A tryptophan in a loop is the landmark of this site on a glutaredoxin domain-containing protein from Sar. Beside it, strand and helix surfaces mix nonpolar side chains with acidic ones. The binder is a nanobody. Every structure here is computed, and every verdict on binding is a prediction from scoring a modelled interface, not a measurement.

Target sequence: MLARLASRSLPTARALRMAAPARLFSDTHDDFKPKYHAAASAEPDDVLKLIQSHVSTYPIMLYMKGTPTSPQCGFSRQVVQIMHAQGVSFDSVNVLDHPEIREGVKEFSQWPTIPQLFVNGEFVGGCDIITDMHKSGELEDLLKPFAK

Starting nanobody: EVQLVESGGGLVQPGGSLRLSCAASGFTVSLFAIAWFRQAPGKEREGVSGINIALGEIYYADSVKGRFTISSDNAKNTVYLQMNSLRPEDTAVYYCARQRLPRPLGLEEETYGYWGKGTLVTVSS

Here is the predicted structure of the unmutated complex.
């Protein structure tokens, strides 16, 4: 149930949609969020299970600062740009909205930085590795099944 | 194109030393796990040592600990294996390899997707 209903005027789910551009642009559907209301109280094992479920469910998953339409750091922006250049669609999680996921994904991947790209459930790399693989052609080969 | 080229093998007496080089091209060595494997005649290939600079990891097989040292020169995009106190059982073809994807350093052959052609090391009197 994701209908956000309007203000005092009945048209306005429209105003709500405009007034919450971060929700419209920041994240995929709520199925990526751990329990929605208990991020600070989420158990580490529950967070790792959630991350496993996400990377297993979504063929291409990017954990990033911000959203693809509004990246909040240069490293996240660079990976988004590379993924667009590869011509693929992908899902993302804005780790700034989910502190437990931000720390959990580092433990999950055994990689200390954000962004983190997963393809078919496997960690592929952060910004430096993705940039290097983009230059080498390895990223194109890896993403070939998903290119439009 | 990802490539790995080993060099520095040769004939050496027991107790001697050799330094192997693995020159990499088509990727940045400091971003990926790089490992040395060896295969003696009639035996399975086994992991010897590995390095992952991005994660600060170095590993040695028990059989070479204290005798071999792995290192890198990132400016030359090259990984080295310094082999000291060599023994006849170190005789093998030595291969340099890169892990297919980033992960914690291990010497499981299956995680390595790029391999050099190898360089022969013979330890014999």
């Amino acid at each position: 149930m994701l209908a956000r209903l309007a203000s005092r005027s009945l048209p306005t789910a429209r105003a709500l949609r405009m007034a919450a551009p971060a929700r419209l642009f920041s994240d995929t559907h709520d199925d990526f969020k751990p329990k929605y209301h208990a991020a600070a109280s989420a158990e580490p094992d529950d967070v790792l299970k959630l991350i496993q479920s996400h990377v297993s469910t979504y063929p291409i998953m990017l954990y990033m600062k911000g959203t693809p339409t509004s990246p909040q750091c240069g490293f996240s922006r660079q990976v988004v740009q590379i993924m667009h250049a590869q011509g693929v669609s992908f899902d993302s999680v804005n780790v700034l909205d989910h502190p437990e996921i931000r720390e959990g994904v580092k433990e999950f991947s055994q990689w200390p930085t954000i962004p983190q790209l997963f393809v078919n459930g496997e960690f592929v790399g952060g910004c430096d590795i993705i940039t290097d693989m983009h230059k080498s052609g390895e990223l194109e080969d890896l993403l070939k099944p998903f290119a439009k | 194109e990802v490539q790995l080229v080993e060099s520095g093998g040769g004939l050496v007496q027991p107790g001697g030393s050799l330094r192997l080089s693995c020159a990499a091209s088509g990727f940045t060595v400091s971003l990926f796990a790089i490992a040395w494997f060896r295969q003696a005649p009639g035996k399975e290939r086994e992991g010897v040592s590995g390095i992952n600079i991005a994660l600060g990891e170095i590993y040695y097989a028990d059989s070479v600990k204290g005798r071999f040292t792995i290192s890198s020169d990132n400016a030359k995009n090259t990984v080295y294996l310094q082999m000291n106190s060599l023994r006849p059982e170190d005789t093998a073809v030595y291969y340099c390899a890169r892990q297919r994807l980033p992960r914690p350093l291990g010497l499981e052959e299956e995680t390595y997707g790029y391999w050099g052609k190898g360089t022969l090391v013979t330890v014999s009197s």

Numbering is sequential along each chain and follows no antibody scheme. All mutations are in the binder, and each trial is built on and compared with the baseline, the best design so far.

## Trial 1: Position 31

What happens on mutating Leu31 to Thr in CDR1, the first binding loop?

Result: The variant is far inferior by the score. Leucine rests against the target's Asp128, Ile129 and Asp132, whereas threonine yields no reliable pose. A shorter, more polar side chain may cover this helix poorly.

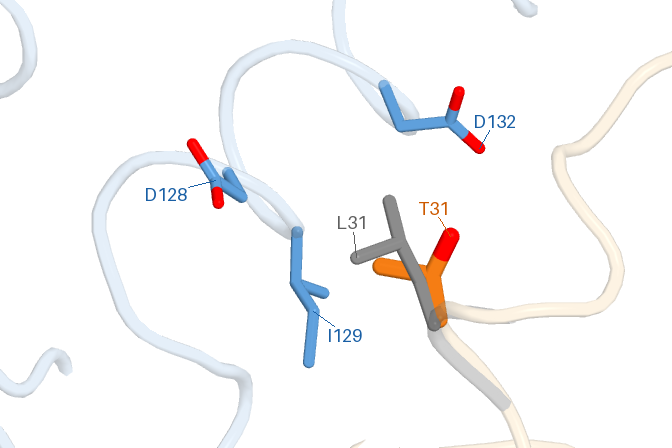
Leu31 to Thr on the earlier pose, with the old side chain gray, the new one orange, and target Asp128, Ile129 and Asp132 blue. Dashes in these pictures mark polar contacts in a single prediction; the text goes by what most predictions agree on, which may be fewer bonds.

## Trial 2: Position 27

How does Phe27 to Asn in CDR1 fare?

Result: By the model, binding is less likely. Both residues only graze target Asp132, so contacts do not explain the drop. Perhaps the aromatic ring supports the binder's own loop.

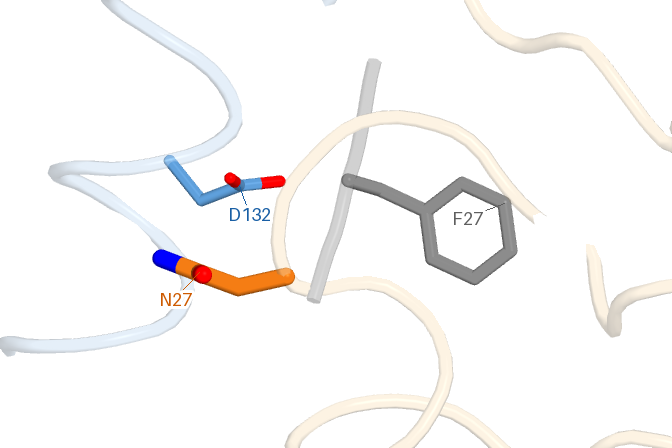
Phe27 to Asn, overlaid near target Asp132.

## Trial 3: Positions 26 and 98

What comes of pairing Gly26 to Arg in CDR1 with Arg98 to Lys in CDR3?

Result: The pair is inferior by the score. Position 26 still just brushes target Ser136, and lysine keeps the salt bridge to target Glu138. Binder Phe32 gains target Met133, but binder Pro104 leaves target Gln110, and binder Tyr114 loses its hydrogen bond to Glu138. Either mutation could be responsible.

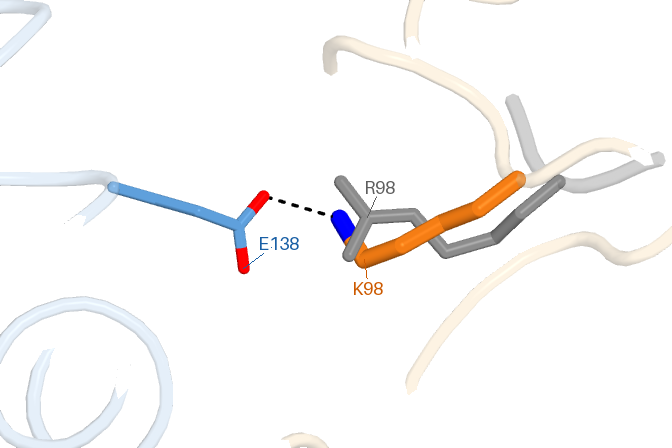
Arg98 to Lys beside target Glu138.

## Trial 4: Position 98

What does Arg98 to Asn do?

Result: Binding becomes much less likely, by the model. Arginine pairs with target Glu138, while the asparagine variant cannot be placed with confidence. A short, neutral amide probably lacks the necessary reach and charge.

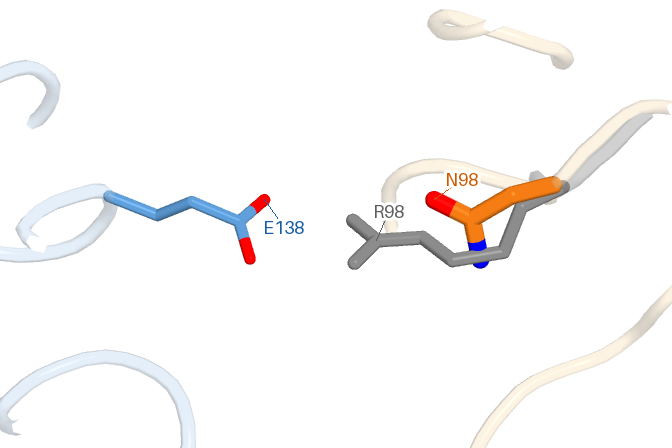
Arg98 to Asn on the earlier pose, with target Glu138.

## Trial 5: Position 31

How does the design respond to Leu31 to Met?

Result: By the score, it is far inferior. No dependable pose replaces leucine's fit against target Asp128, Ile129 and Asp132. Methionine is also nonpolar, which suggests that leucine's branched shape matters.

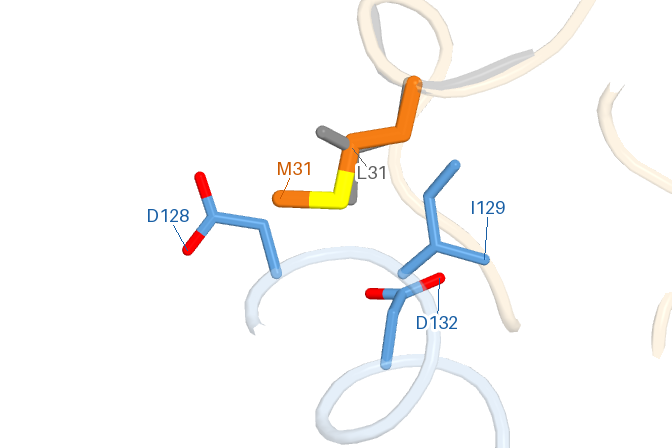
Leu31 to Met on the earlier pose, with target Asp128, Ile129 and Asp132.

## Trial 6: Position 27

What follows from Phe27 to Trp?

Result: The variant is superior by the score and becomes the baseline. Contact with target Asp132 remains marginal and offers no explanation. Given asparagine's result, aromatic bulk may help shape CDR1.

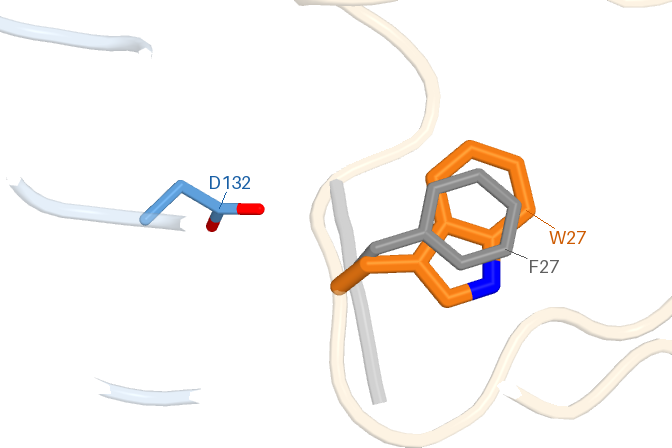
Phe27 to Trp near target Asp132.

## Trial 7: Positions 26 and 32

What if CDR1 takes both Gly26 to Asp and Phe32 to Tyr?

Result: The model rates this design less likely to bind. Tyrosine keeps the contact with target Ile129 and adds a hydrogen bond to target Asp132, while binder Leu55 gains target Pro112. Position 26 still skims target Ser136. Burying a hydroxyl or adding negative charge near an acidic surface might outweigh the gains, but the trial cannot separate these effects.

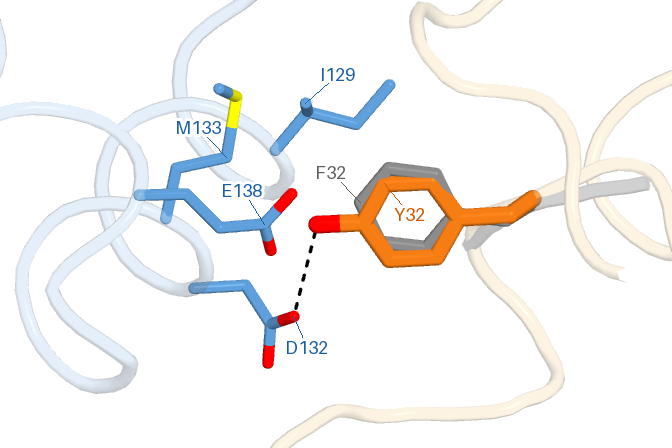
Phe32 to Tyr among target Ile129, Asp132, Met133 and Glu138.

## Trial 8: Position 98

Where does Arg98 to Val leave the design?

Result: It is far inferior by the score. Valine cannot form arginine's salt bridge with target Glu138, and no trustworthy pose emerges. Both neutral replacements point to a need for a long, positive side chain.

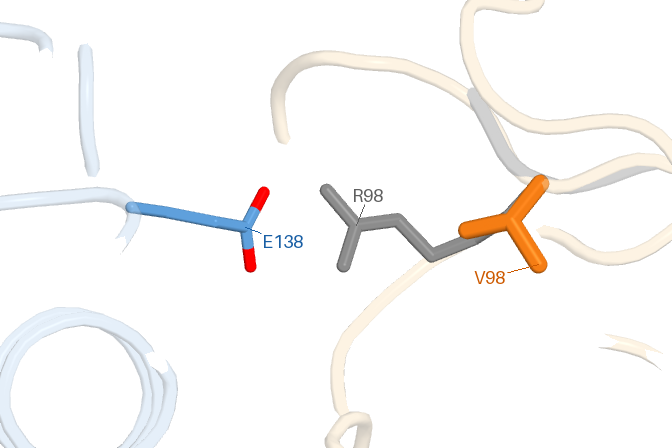
Arg98 to Val on the earlier pose, with target Glu138.

## Trial 9: Positions 101 and 102

How do Leu101 to Pro and Pro102 to Val fare together in CDR3?

Result: They make binding less likely, by the model. Valine retains proline's contacts with target Trp111, Phe123, Val124 and Ile129. Position 101, however, trades packing against target Glu122 and Val124 for a faint touch on Phe123. Binder Arg103 gains a salt bridge to Glu122, and binder Val2 leaves target Glu138. Reduced strand coverage or an altered loop shape may be the cost.

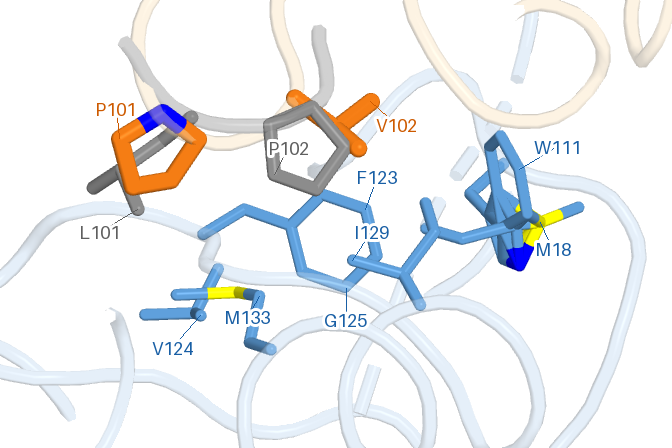
Leu101 to Pro and Pro102 to Val, overlaid near target Trp111, Phe123, Val124 and Ile129.

## Trial 10: Position 55

What is the effect of Leu55 to Val in CDR2?

Result: The score is about level, and the baseline stays. Either side chain lies against target Trp111, suggesting some tolerance in size. Binder Phe32 picks up target Met133 as binder Pro104 loses target Gln110.

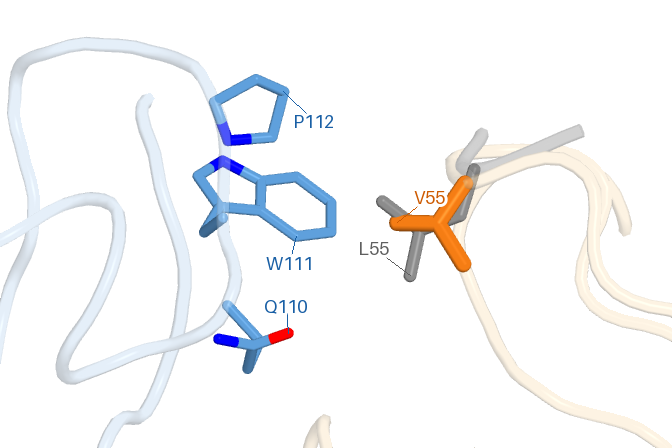
Leu55 to Val beside target Gln110, Trp111 and Pro112.

## Trial 11: Positions 101 and 102

What happens with Leu101 to Phe plus Pro102 to Leu?

Result: This combination is much less likely to bind, by the model. Phenylalanine keeps target Glu122 and Val124 and adds Leu142. Leucine at 102 holds target Trp111 and Ile129 but loses Phe123 and Val124. That loss on the strand is a plausible cause, though neither mutation is tested alone.

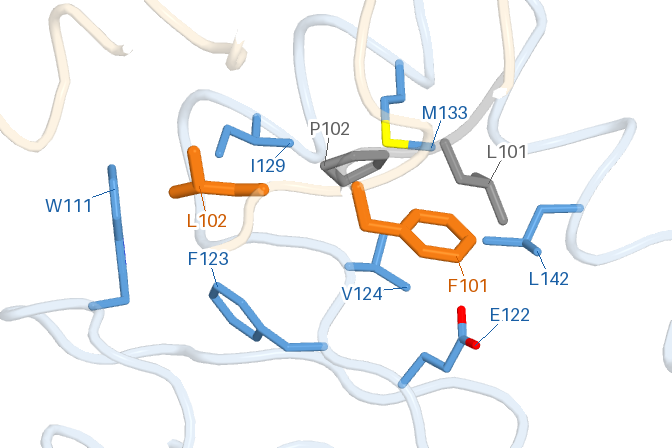
Leu101 to Phe and Pro102 to Leu, with target Trp111, Phe123, Val124 and Leu142.

## Trial 12: Positions 99 and 101

What happens with Gln99 to Met plus Leu101 to Phe?

Result: By the score, this pair is superior, and both mutations join the baseline. Position 99 has no lasting target contact before or after. Phenylalanine again extends the packing from target Glu122 and Val124 to Leu142. Binder Arg103 gains a salt bridge to Glu122, while binder Ala54 loosens from target Trp111. Wider nonpolar coverage may help, but Met99 could contribute indirectly.

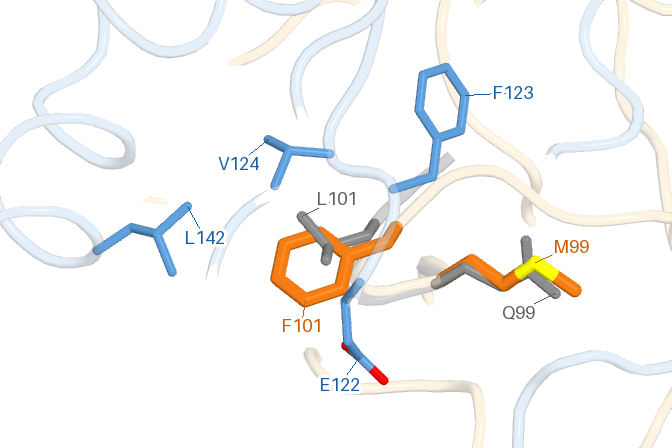
Gln99 to Met and Leu101 to Phe, overlaid with target Glu122, Phe123, Val124 and Leu142.

## Trial 13: Positions 101 and 103

How does CDR3 respond to Phe101 to Leu with Arg103 to Gly?

Result: The model makes binding far less likely. Leucine keeps target Glu122 but loses Val124 and Leu142, and glycine removes a salt bridge to Glu122. Binder Arg100 bridges to that glutamate instead, and binder Ala54 regains target Trp111, apparently without compensating. Both mutations may contribute.

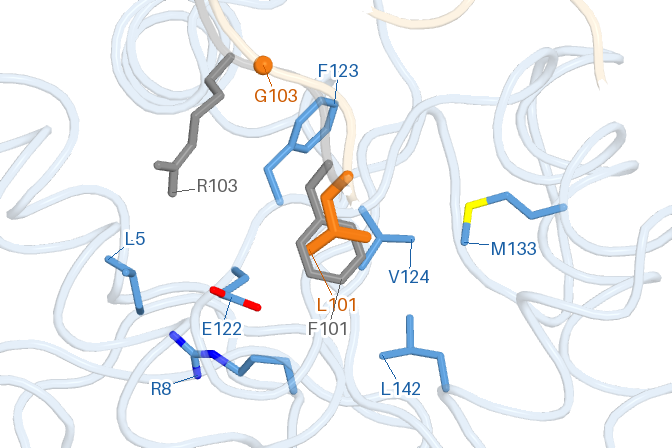
Phe101 to Leu and Arg103 to Gly, with target Glu122, Val124 and Leu142.

## Trial 14: Position 56

What does Gly56 to Asp in CDR2 do?

Result: Binding is about as likely as before, by the model, and glycine stays. Neither residue steadily engages the target, which probably explains the tolerance.

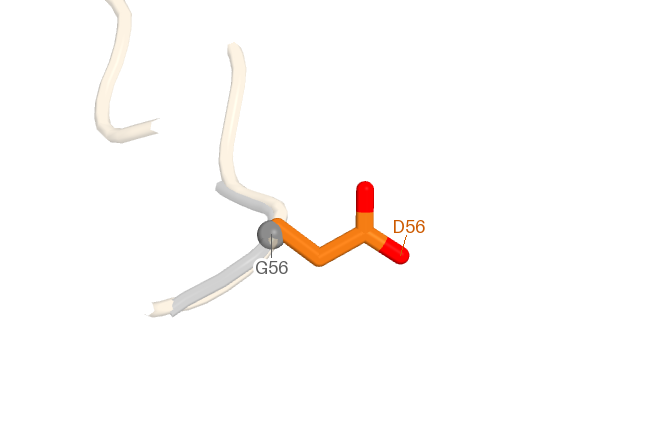
Gly56 to Asp, with no target residue close enough to draw.

## Trial 15: Positions 31 and 100

What comes of Leu31 to Pro in CDR1 with Arg100 to Leu in CDR3?

Result: The design is far inferior by the score. It has no reliable pose. In the baseline, Leu31 covers target Asp128, Ile129 and Asp132, whereas Arg100 only skims target Glu138 and Leu142. Earlier trials make position 31 the likelier cause, although the lost charge could also matter.

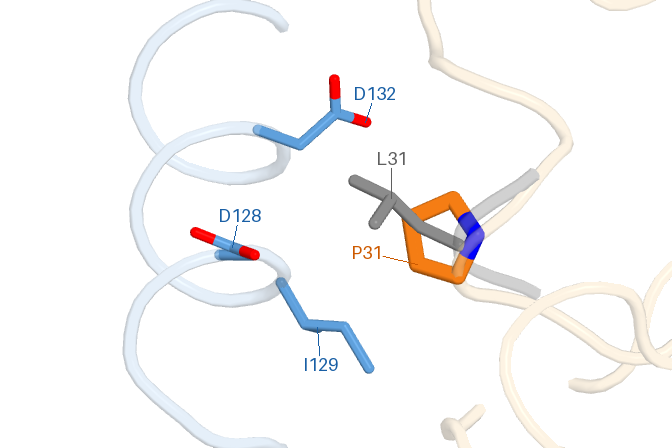
Leu31 to Pro on the earlier pose, with target Asp128, Ile129 and Asp132.

## Trial 16: Position 28

How does Thr28 to Ser in CDR1 fare?

Result: Serine is inferior by the score. Threonine hydrogen-bonds to target Asp132 through both backbone and side chain, while serine hardly reaches it. Binder Ala54 does regain target Trp111. Since serine also has a hydroxyl, threonine's methyl group may hold the bonding geometry.

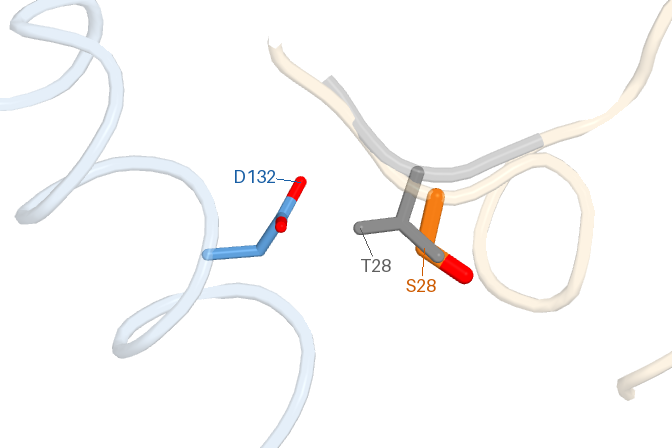
Thr28 to Ser beside target Asp132.

## Trial 17: Positions 26 and 54

What follows from Gly26 to Ser in CDR1 with Ala54 to Pro in CDR2?

Result: Binding is more likely, by the model, and both mutations are carried forward. Position 26 remains at the fringe of target Ser136, while proline settles against target Trp111, which alanine only grazed. Proline rings often pack well on aromatic faces, but either mutation could also help by restricting its loop.

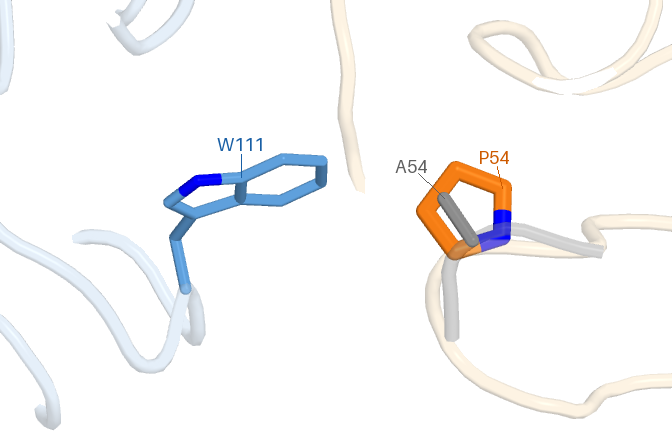
Ala54 to Pro beside target Trp111.

## Trial 18: Positions 31 and 114

What if Leu31 to Arg in CDR1 accompanies Tyr114 to Phe in CDR3?

Result: By the score, the pair is far inferior. Arginine keeps target Asp128 and Asp132, forming a salt bridge with the former, but loses Ile129. Phenylalanine still lies against target Glu138 without tyrosine's hydrogen bond. The new charge pair seems unable to offset these losses, whose separate costs are unknown.

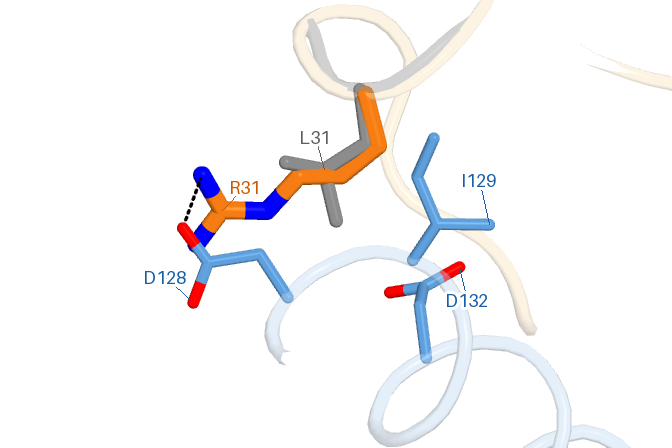
Leu31 to Arg, overlaid with target Asp128, Ile129 and Asp132.

## The resulting design

The best design comes from trial 17 and carries Gly26 to Ser, Phe27 to Trp, Ala54 to Pro, Gln99 to Met and Leu101 to Phe. It is far superior to the start by the score, and its interface is confidently predicted.

Final nanobody: EVQLVESGGGLVQPGGSLRLSCAASSWTVSLFAIAWFRQAPGKEREGVSGINIPLGEIYYADSVKGRFTISSDNAKNTVYLQMNSLRPEDTAVYYCARMRFPRPLGLEEETYGYWGKGTLVTVSS

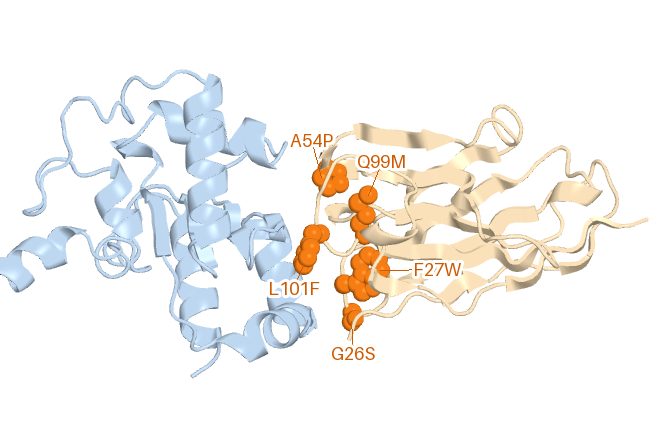
The whole final complex, with the target pale blue, the binder pale orange, and side chains that differ from the start as orange spheres.

## What this target wants

Along the target's helical surface, the predictions favor branched, nonpolar binder Leu31 over Ile129, with binder Phe32 alongside. They also favor well-placed partners for the target's acids: Thr28 for target Asp132, Arg98 and Tyr114 for target Glu138, and Arg103 for target Glu122.

Elsewhere they favor rings, with binder Phe101 reaching target Val124 and Leu142, binder Pro102 spanning the strand and target Trp111, and binder Pro54 against that same tryptophan. Support for these rings, and for Phe32, Arg103 and Tyr114, comes from paired mutations. Binder Trp27 is favored on its own despite little target contact.

The predictions argue against replacing Leu31, neutralizing position 98, trimming Thr28 or pulling CDR3 off the strand. An added hydrogen bond or salt bridge does not by itself make predicted binding more likely.